# Mutating an antibody Fv against a putative quinol monooxygenase

The target was a putative quinol monooxygenase from Sphingomonadaceae.

Target sequence: MHALFLTHSSTPGRRDELEAVWRRHMMPAIDANDGHLVYIYSFGTDPDTVGAFQLYRSKEDADAFVQSPAYLAYLNEARPLLAHDPDVTILEPRWVKGA

The binder was an antibody Fv, numbered here sequentially along each chain.

Starting design: VH: QVQLQQSDAELVKPGASVKISCKASGYTFALSFFHWVKQKPEQGLEWIGYILLYDGGTKYNEKFKGKATLTADKSSSTAYMQLNSLTSEDSAVYFCKMWPFDYWGQGTTLTVSS VL: DIVMTQSQKFMSTSLGNRVSVTCKASQNIKNFLAWFQQKPGQSPKTLIYSASTRHSGVPDRFTGSGSGTDFTLTINNVQSEDLAEYFCQQTKSFPYTFGGGTKLEIK

In silico complex, binder last:
Amino acid sequence: MHALFLTHSSTPGRRDELEAVWRRHMMPAIDANDGHLVYIYSFGTDPDTVGAFQLYRSKEDADAFVQSPAYLAYLNEARPLLAHDPDVTILEPRWVKGA
Amino acid sequence: QVQLQQSDAELVKPGASVKISCKASGYTFALSFFHWVKQKPEQGLEWIGYILLYDGGTKYNEKFKGKATLTADKSSSTAYMQLNSLTSEDSAVYFCKMWPFDYWGQGTTLTVSS
Amino acid sequence: DIVMTQSQKFMSTSLGNRVSVTCKASQNIKNFLAWFQQKPGQSPKTLIYSASTRHSGVPDRFTGSGSGTDFTLTINNVQSEDLAEYFCQQTKSFPYTFGGGTKLEIK
């Protein structure tokens, strides 16, 4: 198993637009991707912050998804809404409680 | 504007090794994948593999395992490809290509001459 | 490995004409296909990704179509600067593979 945590920061007041872009491109691709074991899309308490926790079946599946057409489409549409490039933390799961 | 600058052309003897570099400037995305591609005259393009800059993770075309070794230096945004045990079949132009947004380096010509 | 076939190695056309470059995959690759242009002495340049999406800055006379196994790059109103070799690449499965290329001559 392999995990990613991404933090996106929208420009002020544009987090809802950023979510709409994610729902258009990322949500359907994630839903269809067997390589995703868990995906949690969350708003931060900061009004411009989004956090996305992702648990993948393998690092290969993670690397393949982040190079997918859906991910590229998301980045292209999200970029003007972002204050900076997303922050990424790569994680090795040590224990998972899941169902 | 992102630019990928590759190291200069190499002329080497059979059996030697060479290390080709690809430096990205003007880009800061952490999930940057550097792909390497081989092109011989009269032959098409062959995908060698990629390296993820952030963690050094690699994926190789099985044809190039043992021939190519991919490394990266995150602090300088530079990817490297080492080619070992060179033969005339390794003579080609080698390109680096970055994902996302599909930037290409200028290519590095390798000539392996006996 | 997924074999990508460009059956026409050479094509010749005149300014202003329309040409179509074809690419066939040995198995279903959905829309995981890119088209590249390589002018003599230059590195490749991405024209199309996801089978039909133009890369930034690519003129709209370049269009990509197809899905599954059969793909087409269409160049409308061919210009002198379109003298190049055109490659397809699948990015569905490792190893990523390229078509053999199609050289376009402009007369």

The site covered a helical stretch of the target from Lys59 to Arg79, a loop bearing Asp85 and Pro86, and a strand bearing Val88 and Ile90. All structures and binding outcomes were computed, not measured. Each design added mutations to the incumbent, the best design up to that point, and was compared with it.

## Design 1: heavy-chain Y50L + F101I

Carrying Y50L + F101I, the binder was predicted to bind far worse than the incumbent, here the starting design. Heavy-chain Tyr50 in CDR-H2 had rested against target Gln67, and Phe101 in CDR-H3 against target Arg79. With both rings replaced by branched aliphatic groups, no reliable pose emerged. Flat faces may suit these polar partners better.

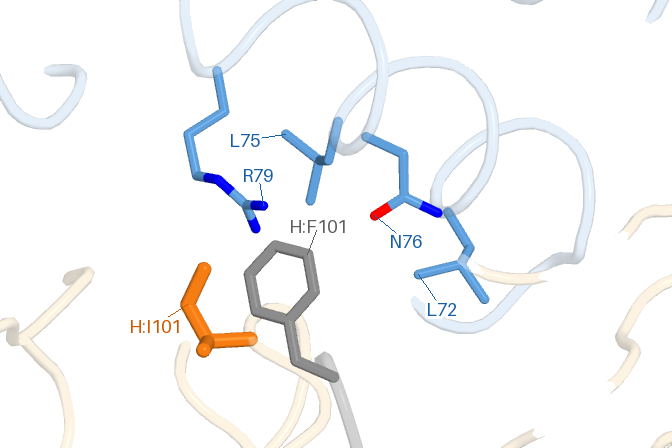
Heavy-chain F101I with target Leu72, Leu75, Asn76 and Arg79, showing the old side chain in gray, the new in orange and target residues in blue. Only one of the repeated predictions is pictured each time, with dashes for its possible hydrogen bonds; only those that persist from model to model count as bonds in the text.

## Design 2: heavy-chain T28V + Y50A

The predicted outcome for T28V + Y50A, relative to the incumbent, was a large loss. Heavy-chain Thr28 in CDR-H1 had only grazed target Asp85, while alanine stripped away the Tyr50 ring that met target Gln67. The complex could not be placed with confidence. The missing ring seemed the likelier cause.

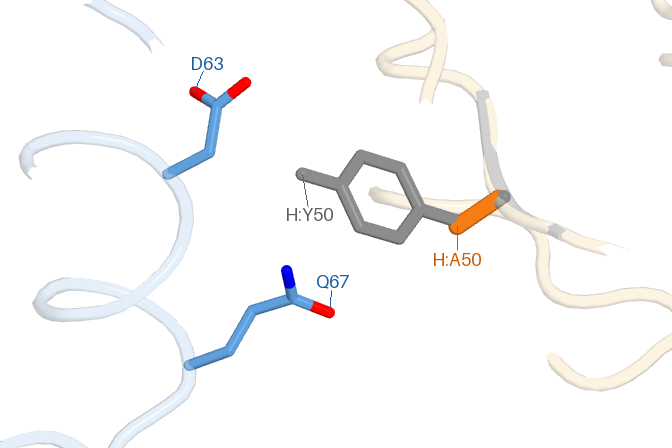
Heavy-chain Y50A, overlaid on the incumbent's pose, with target Asp63 and Gln67.

## Design 3: heavy-chain F33L + D55P

With F33L + D55P, modelled binding deteriorated sharply. Heavy-chain Phe33 in CDR-H1 had covered target Asp63, Val66 and Gln67, and Asp55 in CDR-H2 had formed a salt bridge with target Lys59 while touching Ile90. Leucine offers less surface, and proline drops the charge and constrains the backbone. Either could explain why no dependable pose remained.

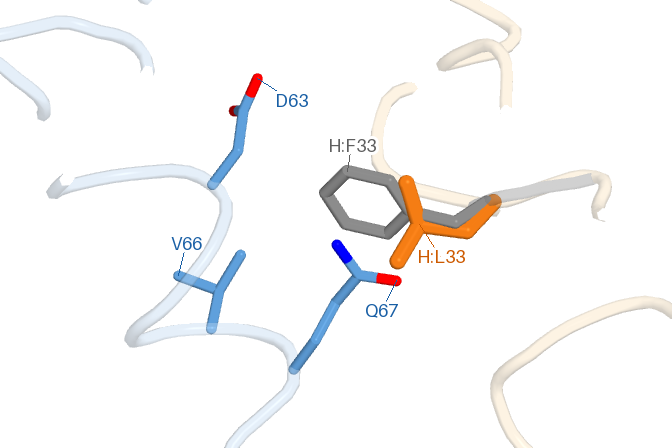
Heavy-chain F33L, overlaid on the incumbent's pose, with target Asp63, Val66 and Gln67.

## Design 4: heavy-chain F29L + L52I

For F29L + L52I, predicted binding suffered badly. Heavy-chain Phe29 in CDR-H1 had spanned target Leu75, Asp85 and Pro86, whereas Leu52 in CDR-H2 had merely brushed target Lys59, Asp63 and Ile90. The variant's pose was uncertain. Both replacements stayed hydrophobic, which suggested that shape mattered too.

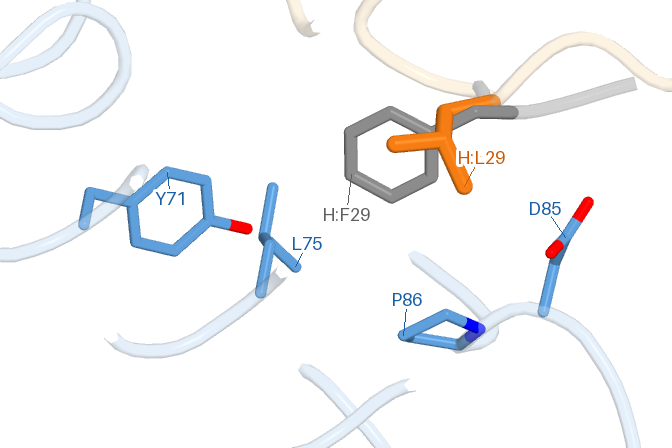
Heavy-chain F29L with target Tyr71, Leu75, Asp85 and Pro86.

## Design 5: heavy-chain D55T + light-chain Y96G

The D55T + Y96G variant was expected to bind much less strongly than the incumbent, and it yielded no trustworthy pose. Threonine could not replace the charge that heavy-chain Asp55 had offered target Lys59. Light-chain Tyr96 in CDR-L3 had hardly reached target Gln67, but this position commonly lies between the two variable domains, where glycine might leave a cavity.

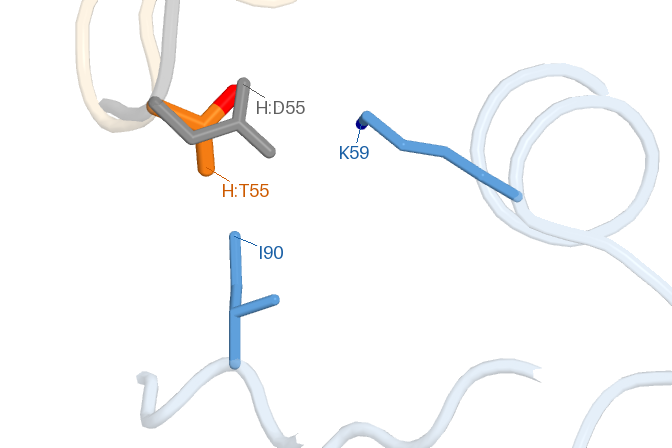
Heavy-chain D55T, overlaid on the incumbent's pose, with target Lys59 and Ile90.

## Design 6: light-chain Y49W + K92D

Applied to the incumbent, Y49W + K92D favored binding in the prediction. Light-chain Tyr49, a framework residue, had packed on target Leu72 and hydrogen-bonded to Asn76. Tryptophan gave up that bond but lay across Leu72, Ala73 and Asn76, plausibly burying more of the helix. Light-chain position 92 in CDR-L3 made no lasting contact either way, although its charge reversal could have acted indirectly. Both mutations were carried forward.

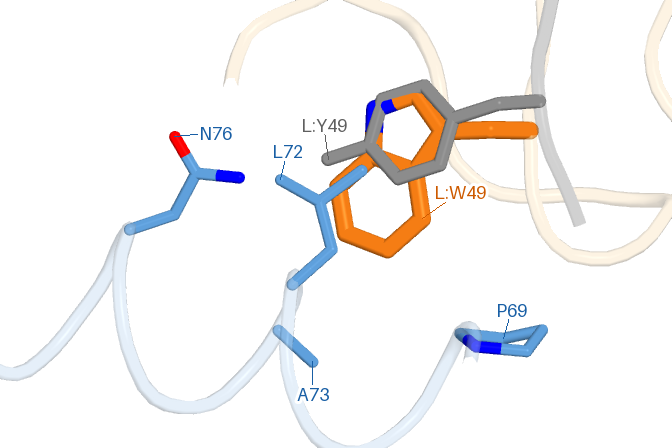
Light-chain Y49W with target Pro69, Leu72, Ala73 and Asn76.

## Design 7: heavy-chain F29K + W99Y

Carrying F29K + W99Y, the binder was computed to bind worse than the incumbent. Heavy-chain Phe29 had sat on target Leu75 and Pro86, but lysine only skimmed Asp87. Heavy-chain Trp99 in CDR-H3 had reached target Val66, Gln67, Tyr71 and Leu75, while tyrosine packed on Leu72 alone. A new hydrogen bond from heavy-chain Tyr103 to target Arg79 apparently did not repay the lost packing.

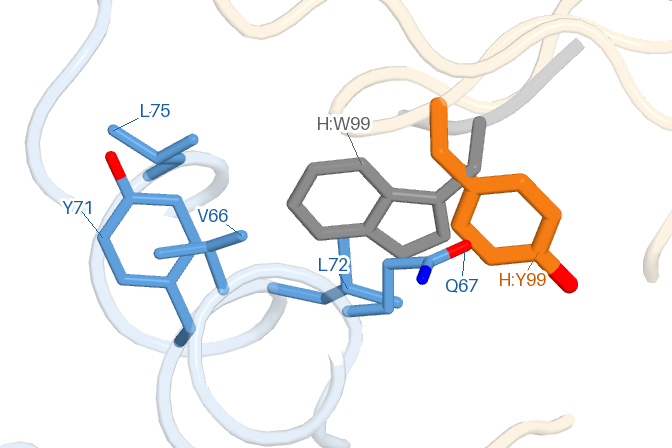
Heavy-chain W99Y with target Val66, Gln67, Tyr71, Leu72 and Leu75.

## Design 8: heavy-chain K59N + light-chain F94L

Against the incumbent, the predicted outcome for K59N + F94L was a gain. Heavy-chain Lys59 in CDR-H2 had made a salt bridge with target Glu60, which asparagine only grazed. Light-chain position 94 in CDR-L3 stayed marginally in touch with the same glutamate. These contacts did not explain the gain, but the bridge was evidently dispensable. This design became the incumbent.

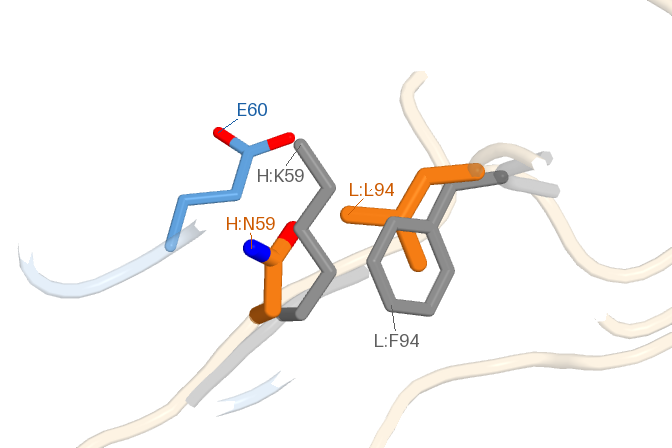
Heavy-chain K59N and light-chain F94L with target Glu60.

## Design 9: heavy-chain D55E + P100L

With D55E + P100L, computed binding fell far below the incumbent's. Heavy-chain Glu55 kept the salt bridge to target Lys59 and the contact with Ile90, and Leu100 in CDR-H3 met target Leu75 as proline had. However, the pose shifted: heavy-chain Trp99 lost target Val66, and Phe101 lost target Leu72 and Leu75. Proline may have held its aromatic neighbors in place, or the longer acid may have displaced the binder.

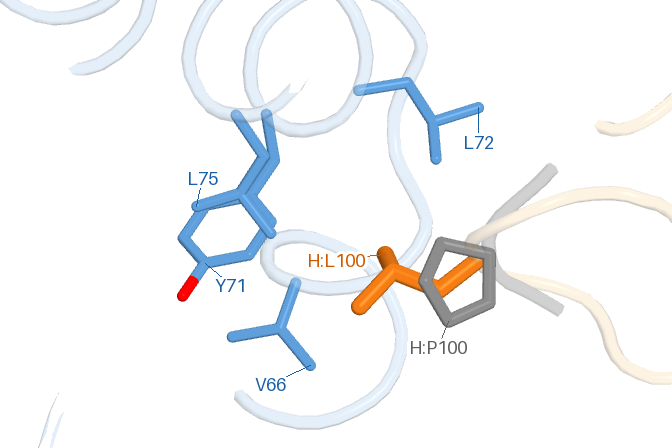
Heavy-chain P100L with target Val66, Tyr71, Leu72 and Leu75.

## Design 10: heavy-chain F29I + Y50H

In the case of F29I + Y50H, modelled binding suffered severely. In the incumbent, heavy-chain Phe29 lay on target Leu75, Asp85 and Pro86, and Tyr50 now hydrogen-bonded to target Asp63. No convincing pose was found for the variant. Isoleucine lacks the broad ring, and histidine, though able to donate a hydrogen bond, is shorter than tyrosine.

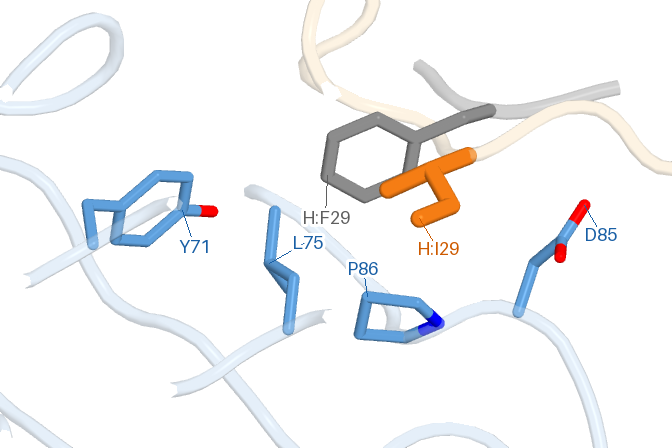
Heavy-chain F29I with target Tyr71, Leu75, Asp85 and Pro86.

## Design 11: heavy-chain F33Y + light-chain S50Y

The F33Y + S50Y variant was predicted to bind less strongly than the incumbent. Heavy-chain Tyr33 kept the packing on target Asp63, Val66 and Gln67 and added a hydrogen bond to Asp63, while heavy-chain Tyr54 gained packing on target Val88. Light-chain Tyr50 in CDR-L2 met target Pro69 as serine had. Yet light-chain Phe32 lost target Ser68 and Pro69, and Trp49 lost target Ala73, suggesting that the added bulk crowded its neighbors off the helix.

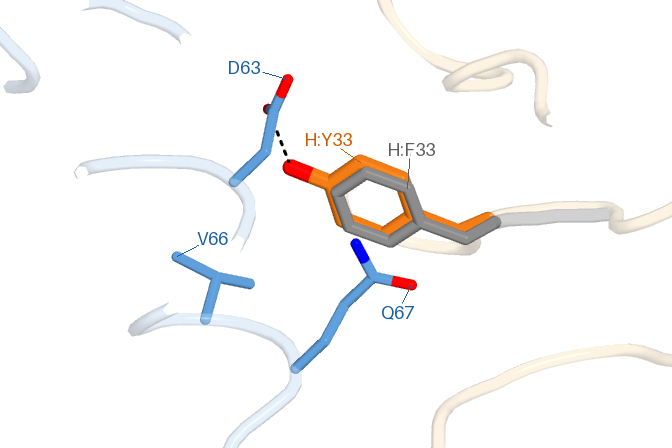
Heavy-chain F33Y with target Asp63, Val66 and Gln67.

## Design 12: heavy-chain Y50F + G57P

Introduced into the incumbent, Y50F + G57P strongly disfavored predicted binding and left the pose unresolved. Phenylalanine removed the hydroxyl with which heavy-chain Tyr50 had bonded to target Asp63. Heavy-chain Gly57 had scarcely contacted target Lys59, but proline there could have distorted CDR-H2, so the hydroxyl's contribution was not isolated.

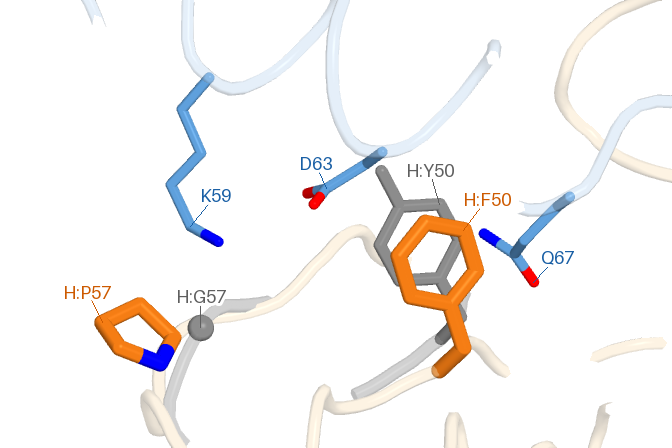
Heavy-chain Y50F and G57P with target Lys59, Asp63 and Gln67.

## Design 13: light-chain F32Y + S50G

Carrying F32Y + S50G, the binder was expected to bind better than the incumbent. Light-chain Tyr32 in CDR-L1 retained phenylalanine's packing on target Ser68 and Pro69. Light-chain position 50, now glycine, largely withdrew from Pro69, and neighboring Trp49 gained contact with it. Removing the side chain may have made room, consistent with the crowding inferred in design 11, although the new tyrosine could also have helped. Both mutations were kept.

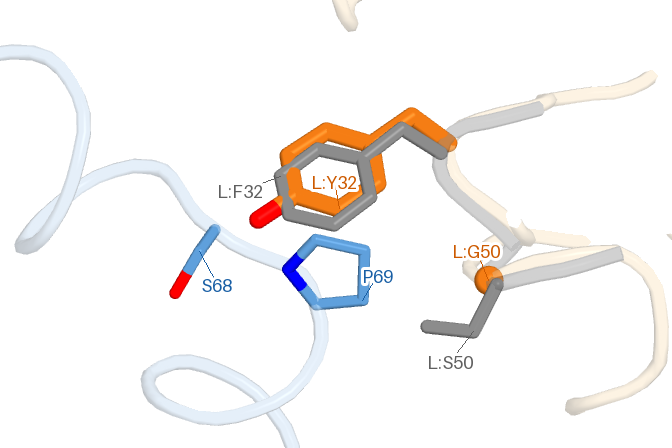
Light-chain F32Y and S50G with target Ser68 and Pro69.

## Design 14: heavy-chain F29V + H35D

The computed outcome for F29V + H35D was a large loss against the incumbent. Heavy-chain Phe29 had linked target Leu75, Pro86 and Val88, and His35 in CDR-H1 had hydrogen-bonded to target Gln67. The variant had no credible pose. Valine was probably too small for that patch, and aspartate brought a shorter, charged group to the glutamine.

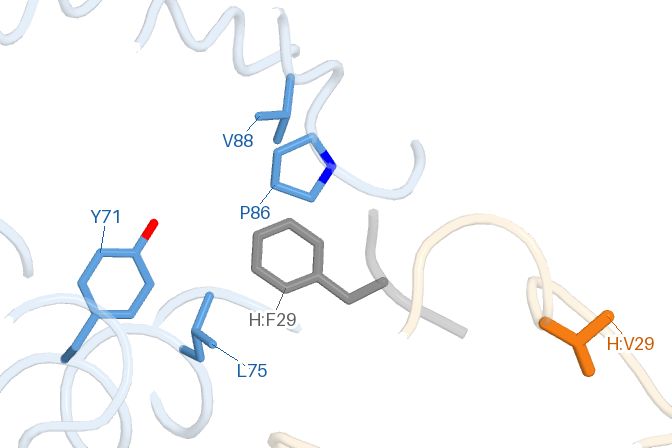
Heavy-chain F29V, overlaid on the incumbent's pose, with target Tyr71, Leu75, Pro86 and Val88.

## Design 15: heavy-chain Y27H + H35D

With Y27H + H35D, predicted binding deteriorated steeply. Heavy-chain Tyr27 in CDR-H1 had leaned on target Asp85, and the His35 that bonded to target Gln67 was again replaced. The pose could not be established. Sharing H35D with design 14 cast suspicion on that mutation, though it was never tested alone.

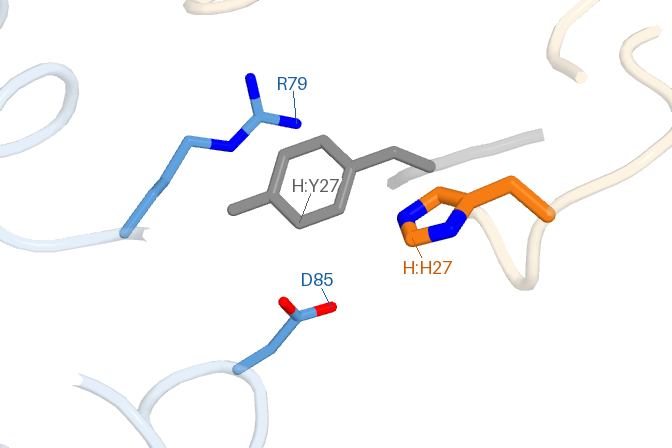
Heavy-chain Y27H, overlaid on the incumbent's pose, with target Arg79 and Asp85.

## Design 16: heavy-chain Y50G + D55E

As for Y50G + D55E, modelled binding suffered greatly. Heavy-chain Tyr50 had both packed against and hydrogen-bonded to target Asp63, whereas glycine made no persistent contact. Heavy-chain Glu55 lost aspartate's salt bridge to target Lys59 and lay on Ile90, which heavy-chain Tyr54 no longer touched. Glutamate had kept the bridge in design 9, so its placement seemed to depend on the accompanying mutation.

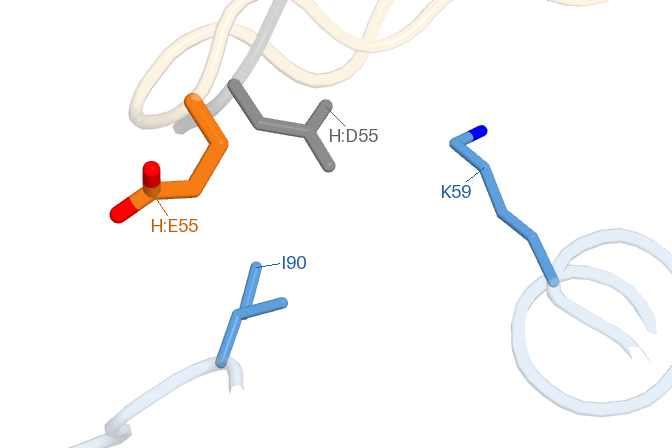
Heavy-chain D55E with target Lys59 and Ile90.

## The resulting design

The best overall was design 13, combining heavy-chain K59N with light-chain F32Y + Y49W + S50G + K92D + F94L. It had a confidently modelled interface and was predicted to bind far better than the starting design.

Final sequence: VH: QVQLQQSDAELVKPGASVKISCKASGYTFALSFFHWVKQKPEQGLEWIGYILLYDGGTNYNEKFKGKATLTADKSSSTAYMQLNSLTSEDSAVYFCKMWPFDYWGQGTTLTVSS VL: DIVMTQSQKFMSTSLGNRVSVTCKASQNIKNYLAWFQQKPGQSPKTLIWGASTRHSGVPDRFTGSGSGTDFTLTINNVQSEDLAEYFCQQTDSLPYTFGGGTKLEIK

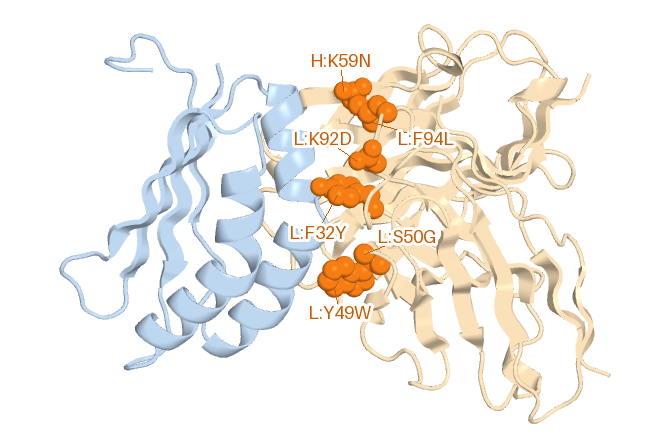
The whole final complex, with the target in pale blue, the binder in pale orange and side chains differing from the start as orange spheres.

## What this target wants from a binder

The predictions favored a largely aromatic heavy-chain core: Phe29 on target Leu75, Pro86 and Val88; Phe33 on target Asp63, Val66 and Gln67; and Trp99, Pro100 and Phe101 along the target helix from Val66 to Arg79. Heavy-chain Ala30, Leu31 and Tyr54 supplied nonpolar cover for the target strand at Val88 and Ile90.

They also favored keeping three polar heavy-chain contacts: His35 to target Gln67, Tyr50 to target Asp63, and the short acid Asp55 to target Lys59. The salt bridge to target Glu60 was expendable.

On the light chain, the preferred arrangement was a broad ring at 49 over target Pro69, Leu72 and Ala73, tyrosine at 32 against target Ser68 and Pro69, and glycine at 50.

The changes to avoid, by these predictions, were smaller or nonaromatic replacements for the core rings, substitutions at the three polar positions, loss of heavy-chain Pro100, new prolines in CDR-H2 and bulk at light-chain 50. Because every mutation came with a partner, each single-position preference remained an inference.